Refining a nanobody against a HigA2-like protein

The starting design is a 122-residue nanobody that rests its binding loops on a mostly helical face of its target, a HigA2-like helix-turn-helix domain-containing protein from Enterobacterales.

Target sequence: MTIQIQTFDSVWDAIGDTVEQAENMKIRAQLMRVLTDFIVRKELSQAEAARTLGITQPRVSELVHGKIHLFSIDKLISMMATAGIHIANIEVTEGVVA

Starting design: QVQLVESGGALVQPGGSLRLSCAASGFILGAIAMRWYRQAPGKEREWVAGIYAFDAGTSYEDSVEGRFTISRDDARNTVYLQMNSLKPEDTAVYYCTKLDWGAPSGELKTYWGQGTQVTVSS

In silico complex, binder last:
């Protein structure tokens, strides 16, 4: 799976504390993508998605329309678990590659 | 209510490049996904590329990965498909689509543009 990075890198480079916020937002975006992809693959209506994820329909709308600031990583993981979606592997990198 | 207008289709030689544009007319706050499909003569429509509304996450059909790039400009309500290293088998009508829930039922619906013709031949 390839993620295309938008042109906001200069903003993140200019703000020291945003390195942590950028990583957190990146993870949230990935989890929201997993849930949105699930909804699309299963062809769920808005009401079906709400029941499946254990949230309200307005919250489902916020999810699929990218209201990332309204979701925490913890909440997204809980929604995944409710839908039976399990993280099989977490890959990380460390440091700069020459 | 939602209208999608593709443009940029042309006749090009093998190995050439084209950029397709998809302008949304009317009001669009966002979509679950924007996608490109294509249909060659005598064949079924096939998915080509997709991009979700809220991140740069992209996905591609295997035969175009590495050659085509989908992107979006939310400020201009426009989605693009950059097509490089074009081959005769890429000849098709290319359709821009929007995936979202339709009122009032909340069922997933795909909204289609009219298409733009891409022809790759010498």
């Amino acid at each position: 799976m390839t993620i295309q990075i938008q042109t906001f890198d200069s903003v993140w480079d200019a703000i020291g504390d945003t390195v942590e916020q950028a990583e957190n937002m990146k993870i949230r975006a990935q989890l929201m993508r997993v849930l949105t992809d699930f909804i699309v693959r299963k062809e769920l209506s808005q009401a079906e998605a709400a029941r499946t994820l254990g949230i309200t329909q307005p919250r489902v709308s916020e999810l699929v329309h990218g209201k990332i600031h309204l979701f925490s990583i913890d909440k997204l993981i809980s929604m995944m678990a409710t839908a039976g979606i399990h993280i099989a592997n977490i890959e990380v990198t460390e440091g700069v590659v020459a | 209510q939602v209208q999608l207008v593709e443009s940029g289709g042309a006749l090009v030689q093998p190995g050439g490049s084209l950029r397709l544009s998809c302008a949304a007319s009317g009001f669009i706050l966002g979509a679950i996904a924007m996608r490109w499909y294509r249909q060659a003569p005598g064949k079924e429509r096939e998915w080509v590329a997709g991009i979700y509304a809220f991140d740069a996450g992209t996905s591609y059909e295997d035969s175009v990965e590495g050659r085509f790039t989908i992107s979006r400009d939310d400020a201009r309500n426009t989605v693009y498909l950059q097509m490089n290293s074009l081959k005769p088998e890429d000849t098709a009508v290319y359709y821009c689509t929007k995936l979202d829930w339709g009122a009032p039922s909340g069922e997933l619906k795909t909204y289609w543009g009219q298409g733009t013709q891409v022809t790759v031949s010498s």

Every structure and outcome here is computed, with no experiment to confirm it. Numbering is sequential along each chain, following no antibody scheme, and residues belong to the binder unless marked as the target's.

In CDR2, Tyr52 lies against target Arg33, Thr36 and Asp37, hydrogen bonding to the last, while Phe54 meets target Met32, Arg33 and Gly66. In CDR3, Trp101 covers target Ser45, Gln46, Val60 and Val64, and Gly106 pairs backbones with target Gln46.

1. Does the predicted grip weaken or strengthen with glycine in place of Arg35, which grazes target Val40, and glutamate in place of Asp55, which grazes target Gln6, Ala29 and Arg33? It weakens greatly, leaving no reliable pose. Such faint contacts do not explain the loss.

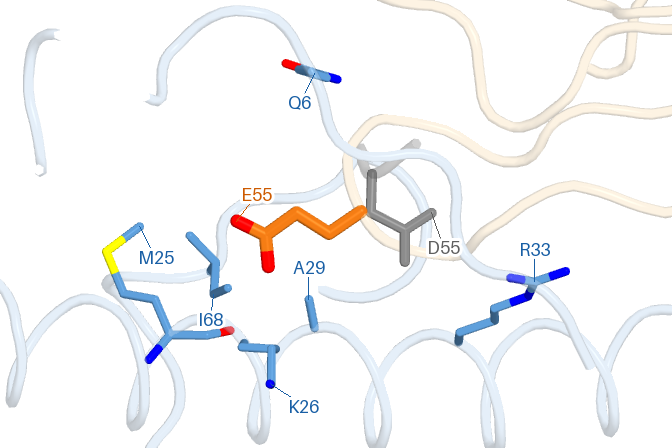
Glutamate in place of Asp55, overlaid on the earlier pose, with the old side chain gray, the new orange, and target Gln6, Ala29 and Arg33 blue. The close-ups each come from a single predicted structure, whose polar contacts are dashed; only those that persist from model to model count as bonds in the text.

2. What are asparagine in place of Gly30, which brushes target His65, and phenylalanine in place of Trp101, which covers target Val60 and Val64, likely to do to binding? Likely enhance it, so this becomes the baseline, the design to beat. Asn30 stays peripheral. Phe101 loses tryptophan's hydrogen bond to the target's Leu44 backbone but keeps its packing, suggesting that the bond is dispensable.

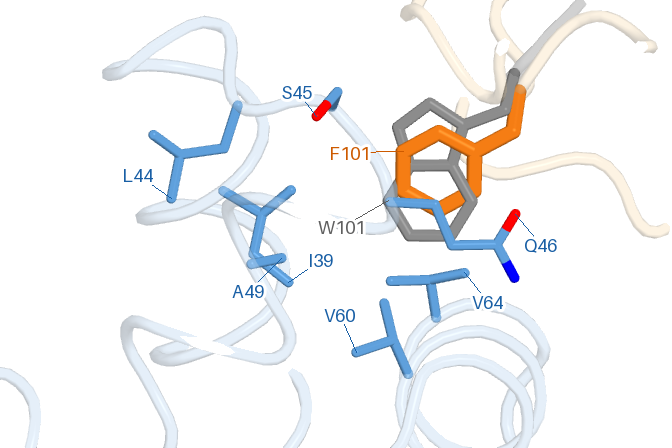
Phenylalanine in place of Trp101, among target Leu44, Gln46, Val60 and Val64.

3. Should we expect to keep, gain or lose binding with tyrosine in place of Leu99, which rests on target Val40, and glutamine in place of Phe101, on target Val60 and Val64? Likely lose it heavily, as no convincing pose emerges. A polar amide probably suits those valines poorly, and tyrosine may add crowding.

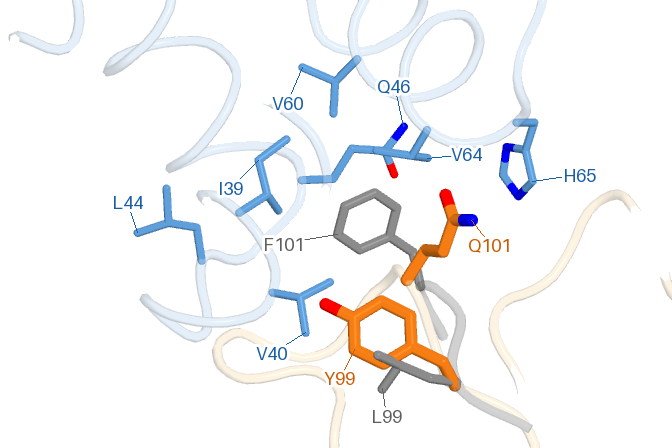
Tyr99 and Gln101 replacements, overlaid on the earlier pose, with target Val40, Val60 and Val64.

4. Arg35 grazes target Val40, Tyr52 bonds to target Asp37, and Leu108 leans on target Glu43. Do glutamate, alanine and proline in their respective places loosen or tighten the modelled grip? They loosen it drastically, and placement becomes uncertain. Charge reversal, the missing ring or a constrained backbone could each be responsible.

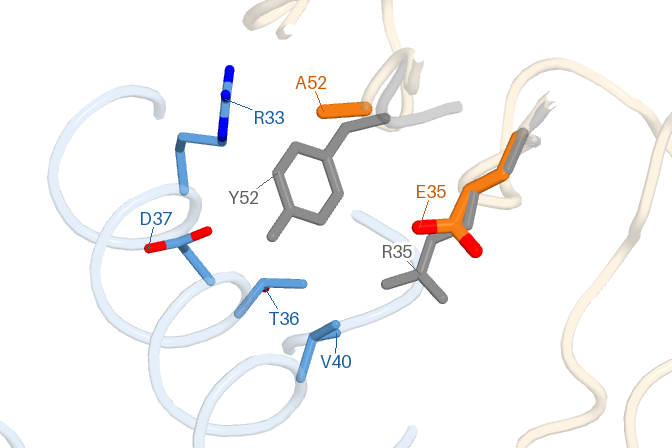
Glu35 and Ala52 replacements, overlaid on the earlier pose, with target Thr36, Asp37 and Val40.

5. What is binding likely to do with methionine in place of Ala31 and glutamate in place of Arg35, which skim target His65 and Val40 respectively? Likely fall steeply, with no dependable pose. Arg35 is again involved and may support the nanobody's own loops, though it has not been changed alone.

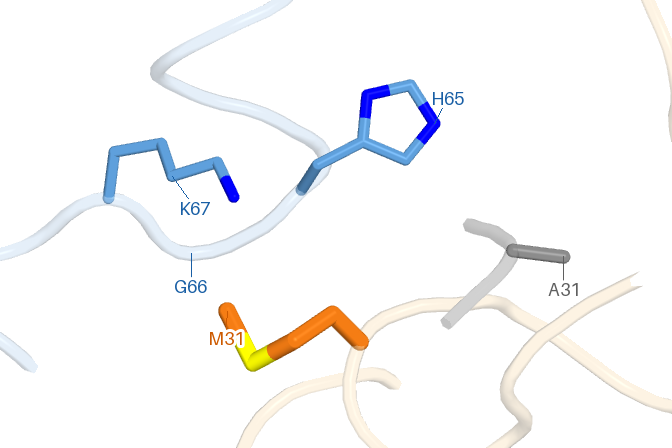
Methionine in place of Ala31, overlaid on the earlier pose, near target His65 and Lys67.

6. Is binding expected to hold, rise or fall with histidine in place of Tyr52, the partner of target Asp37, and lysine in place of Glu107, which just reaches target Ser45? Likely hold about level, and the baseline stays. The pose differs, however: His52 meets target Ala29 and Ile68, while Lys107 lies along target Glu43 and Leu44, bonding to the former's backbone. These contacts may offset those lost.

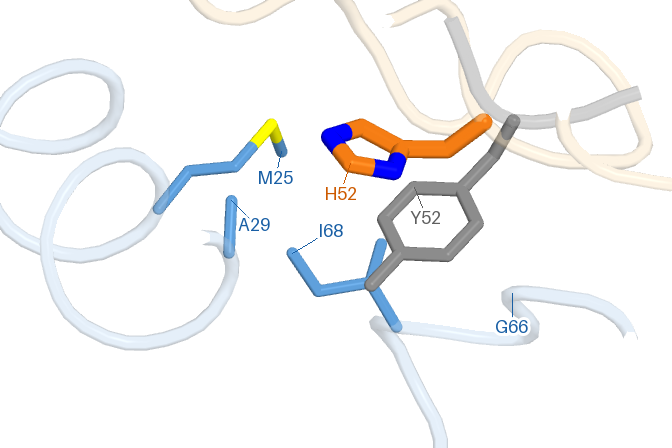
Histidine in place of Tyr52, with the old binder overlaid on the new pose, near target Ala29 and Ile68.

7. Ala31 brushes target His65, Ile32 presses on target Val64, and Tyr52 holds target Asp37. Do phenylalanine, valine and isoleucine in their respective places weaken or strengthen the predicted grip? They weaken it severely, and no pose is trustworthy. Losing tyrosine's ring and hydroxyl is one plausible cause among the three replacements.

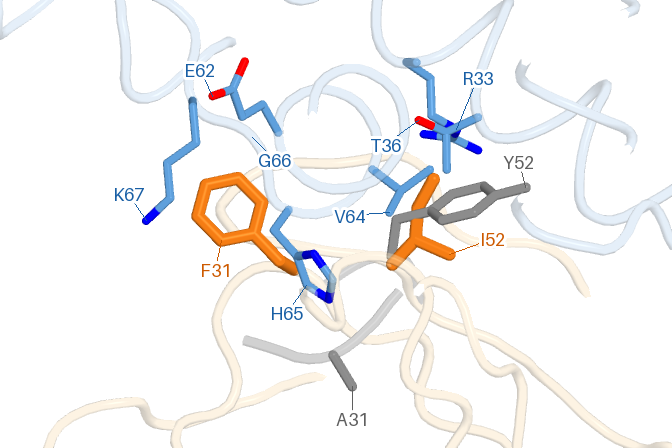
Phe31 and Ile52 replacements, overlaid on the earlier pose, with target Arg33, Thr36 and His65.

8. What should we expect from tryptophan in place of Phe54, against target Met32 and Arg33, and glutamate in place of Phe101, against target Val60 and Val64? Likely far less binding, with no settled pose. Burying a charge against valines is probably costly, although the larger ring may contribute.

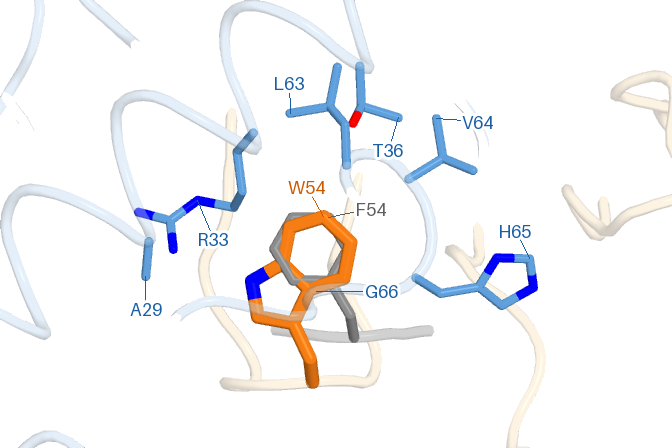
Tryptophan in place of Phe54, near target Ala29, Arg33 and Gly66.

9. Are we likely to keep, gain or lose binding with leucine in place of Ala53, which has no lasting target contact, and serine in place of Gly57, which grazes target Arg33? Likely gain, and both enter the baseline. Neither adds a contact, but Phe54 now reaches target Ala29 and Tyr52 eases off target Arg33. A subtle reshaping of CDR2 may be responsible.

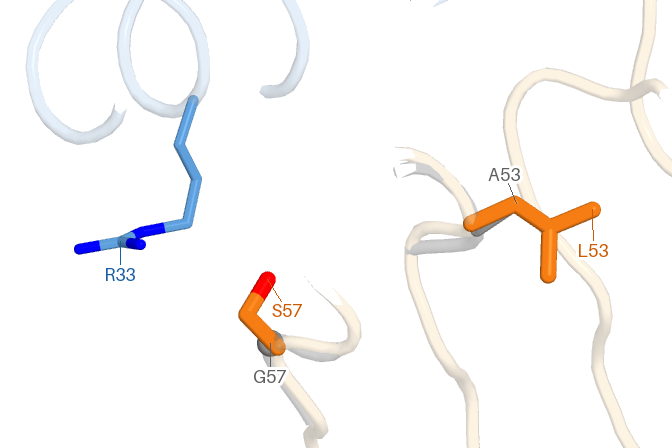
Leu53 and Ser57 replacements, with target Arg33.

10. Does the computed grip slacken or tighten with arginine in place of Tyr52, now against target Thr36, Asp37 and Val40, and glycine in place of Glu107, which skims target Ser45? It slackens greatly. In a shifted pose, Arg52 meets target Arg33 and forms a salt bridge with target Asp37, which apparently cannot repay the lost packing or a floppier CDR3.

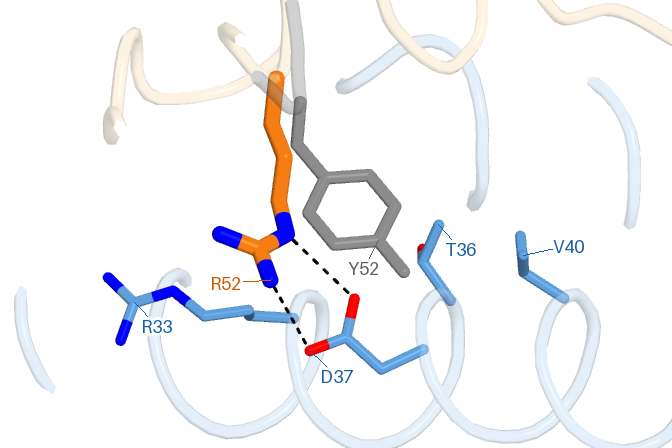
Arginine in place of Tyr52, with target Arg33, Thr36, Asp37 and Val40.

11. What are glycine in place of Ser57, beside target Arg33, and leucine in place of Phe101, on target Val60 and Val64, likely to do to binding? Likely diminish it sharply, leaving no credible pose. Earlier designs tolerate Gly57, so suspicion falls on Leu101: greasiness without a flat ring may be insufficient.

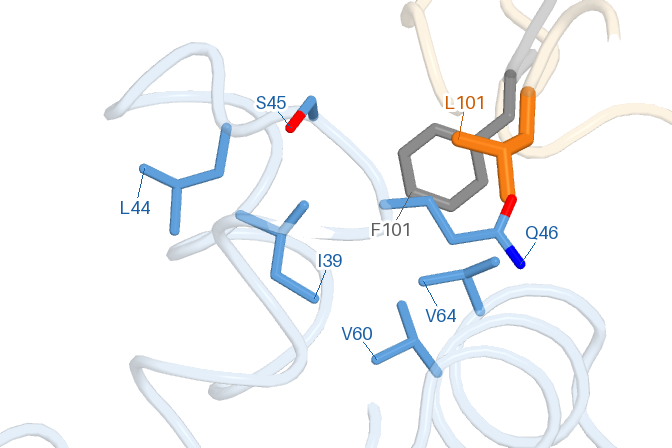
Leucine in place of Phe101, overlaid on the earlier pose, with target Gln46, Val60 and Val64.

12. Asn30 brushes target His65, and Asp100 hydrogen bonds to it. With histidine in place of Asn30 and leucine in place of Asp100, is predicted binding kept, gained or lost? Some is lost. His30 makes a backbone hydrogen bond to that target histidine, but Leu100 finds no steady partner, suggesting that the aspartate's bond is worth keeping.

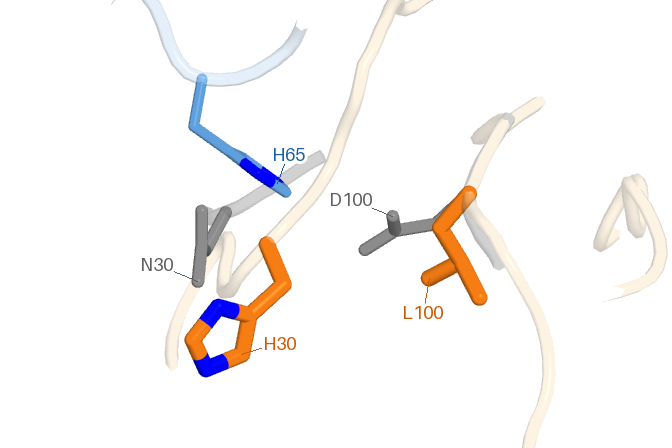
His30 and Leu100 replacements, with the old binder overlaid on the new pose, beside target His65.

13. Do alanine in place of Tyr52, on target Thr36 and Asp37, and tryptophan in place of Phe54, on target Met32 and Arg33, weaken or strengthen the modelled grip? They weaken it greatly. Trp54 keeps the old contacts and adds target His65, and Ser57 bonds to target Arg33. Ala52, however, loses hold of the target, which is the likelier cause.

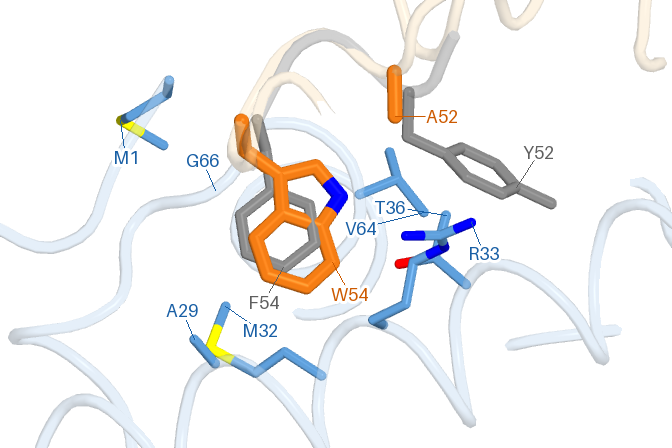
Ala52 and Trp54 replacements, with target Met32, Arg33 and Thr36.

14. What is the likely effect of phenylalanine in place of Tyr52, bonded to target Asp37, and tryptophan in place of Phe101, on target Val60 and Val64? Likely much poorer binding. Trp101 regains its bond to the target's Leu44 backbone, but Phe52 retains only target Thr36, Phe54 leaves target Ala29, and Asp100 loses its bond to target His65. Both replacements may contribute.

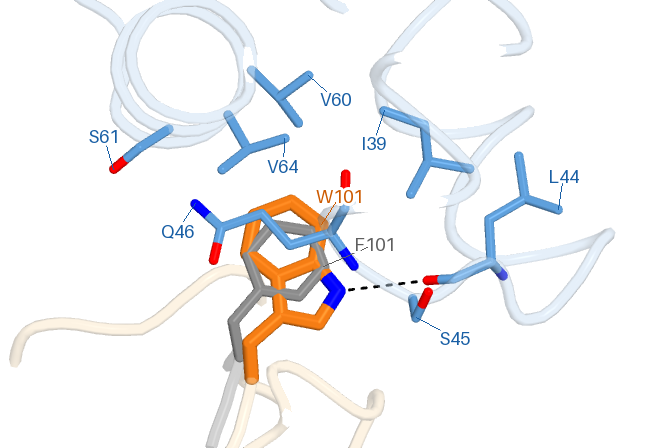
Tryptophan in place of Phe101, with target Leu44, Val60 and Val64.

15. Should binding hold, rise or fall with lysine in place of Tyr52, on target Asp37, and histidine in place of Phe101, on target Val60 and Val64? It is predicted to fall a long way, with no clear pose. Both sites receive more polar side chains, probably sacrificing nonpolar packing.

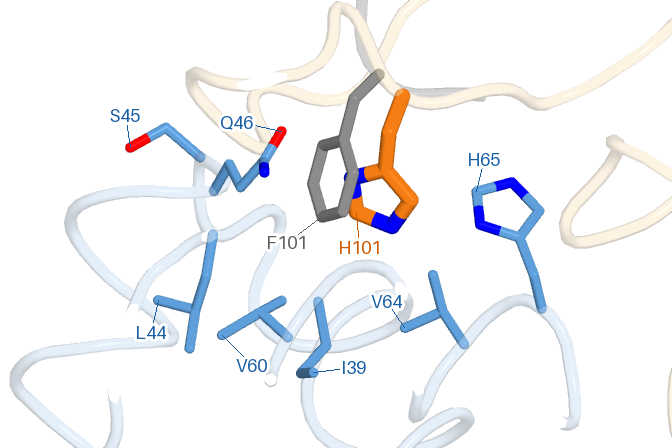
Histidine in place of Phe101, overlaid on the earlier pose, with target Gln46, Val60 and Val64.

16. Is the predicted grip weaker or stronger with histidine in place of Tyr52, bonded to target Asp37, and glutamine in place of Asp55, now salt bridged to target Arg33? Weaker. Both newcomers touch target Arg33, and Gln55 also meets target Ala29, but this seems a poor exchange for two polar links.

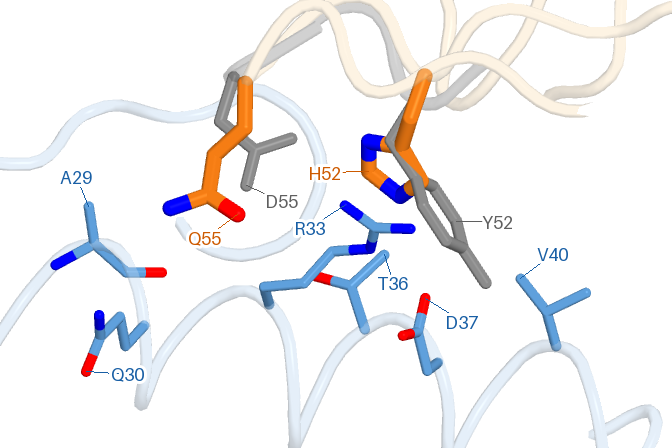
His52 and Gln55 replacements, with target Ala29, Arg33 and Asp37.

17. Asn30 brushes target His65, Phe54 covers target Ala29, Met32, Arg33 and Gly66, and Gly106 pairs backbones with target Gln46. What are histidine, isoleucine and glutamine in their respective places likely to do to binding? Likely enhance it, and all three join the baseline. His30 settles against target His65, Ile54 gives up only target Ala29, and Gln106 adds packing against target Gln46 while keeping the backbone bond. Tyr52 also regains target Arg33. Broader packing may explain the gain, though no single replacement can claim it.

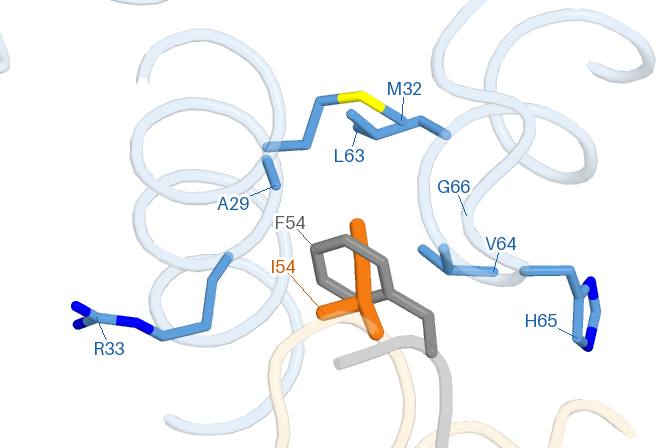
Isoleucine in place of Phe54, with target Met32, Arg33 and Gly66.

18. Do we expect to keep, gain or lose binding with phenylalanine in place of Tyr52, hydrogen bonded to target Asp37, and asparagine in place of Asp55, salt bridged to target Arg33? Likely lose some. Packing survives at both positions while both polar links vanish, suggesting that the hydroxyl, the charge or both matter.

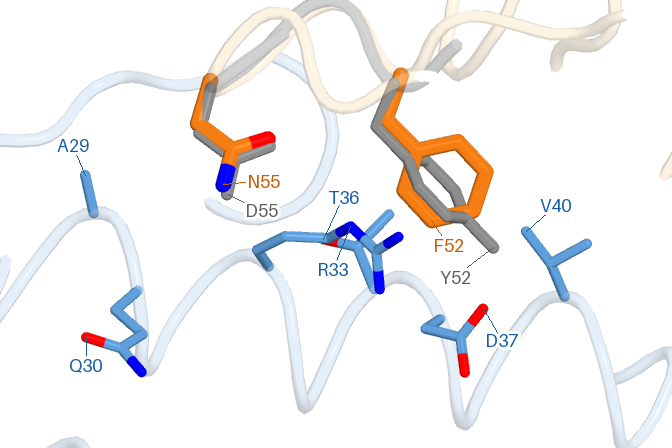
Phe52 and Asn55 replacements, with target Arg33, Thr36 and Asp37.

The best design comes from trial 17, carrying His30, Leu53, Ile54, Ser57, Phe101 and Gln106. It is predicted to bind far better than the start, with a confidently modelled interface.

Final design: QVQLVESGGALVQPGGSLRLSCAASGFILHAIAMRWYRQAPGKEREWVAGIYLIDASTSYEDSVEGRFTISRDDARNTVYLQMNSLKPEDTAVYYCTKLDFGAPSQELKTYWGQGTQVTVSS

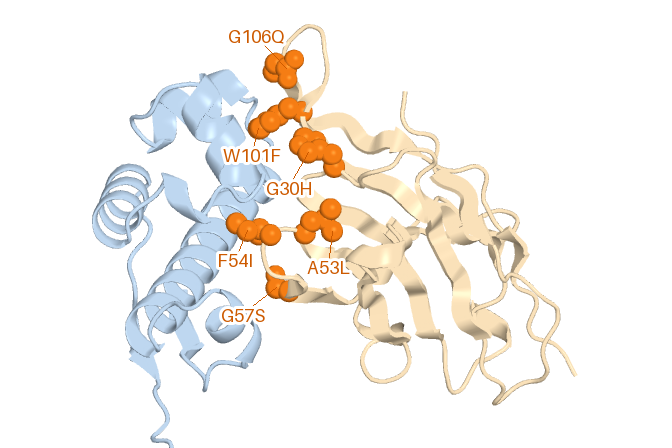
The final complex, with the target pale blue, the binder pale orange and the changed side chains as orange spheres.

What does this target want? The predictions favor phenylalanine at 101 over target Val60 and Val64, and tyrosine at 52 bonding to target Asp37. Around these, they favor aspartates at 55 and 100 for target Arg33 and His65, hydrophobic side chains at 32, 54, 99 and 108, and His30, Ser57 and Gln106 at the rim. Since replacements always come in groups, the cautions are inferences: avoid polar or nonaromatic residues at 101, removing Tyr52's hydroxyl or ring, and disturbing Arg35, however little of the target it touches.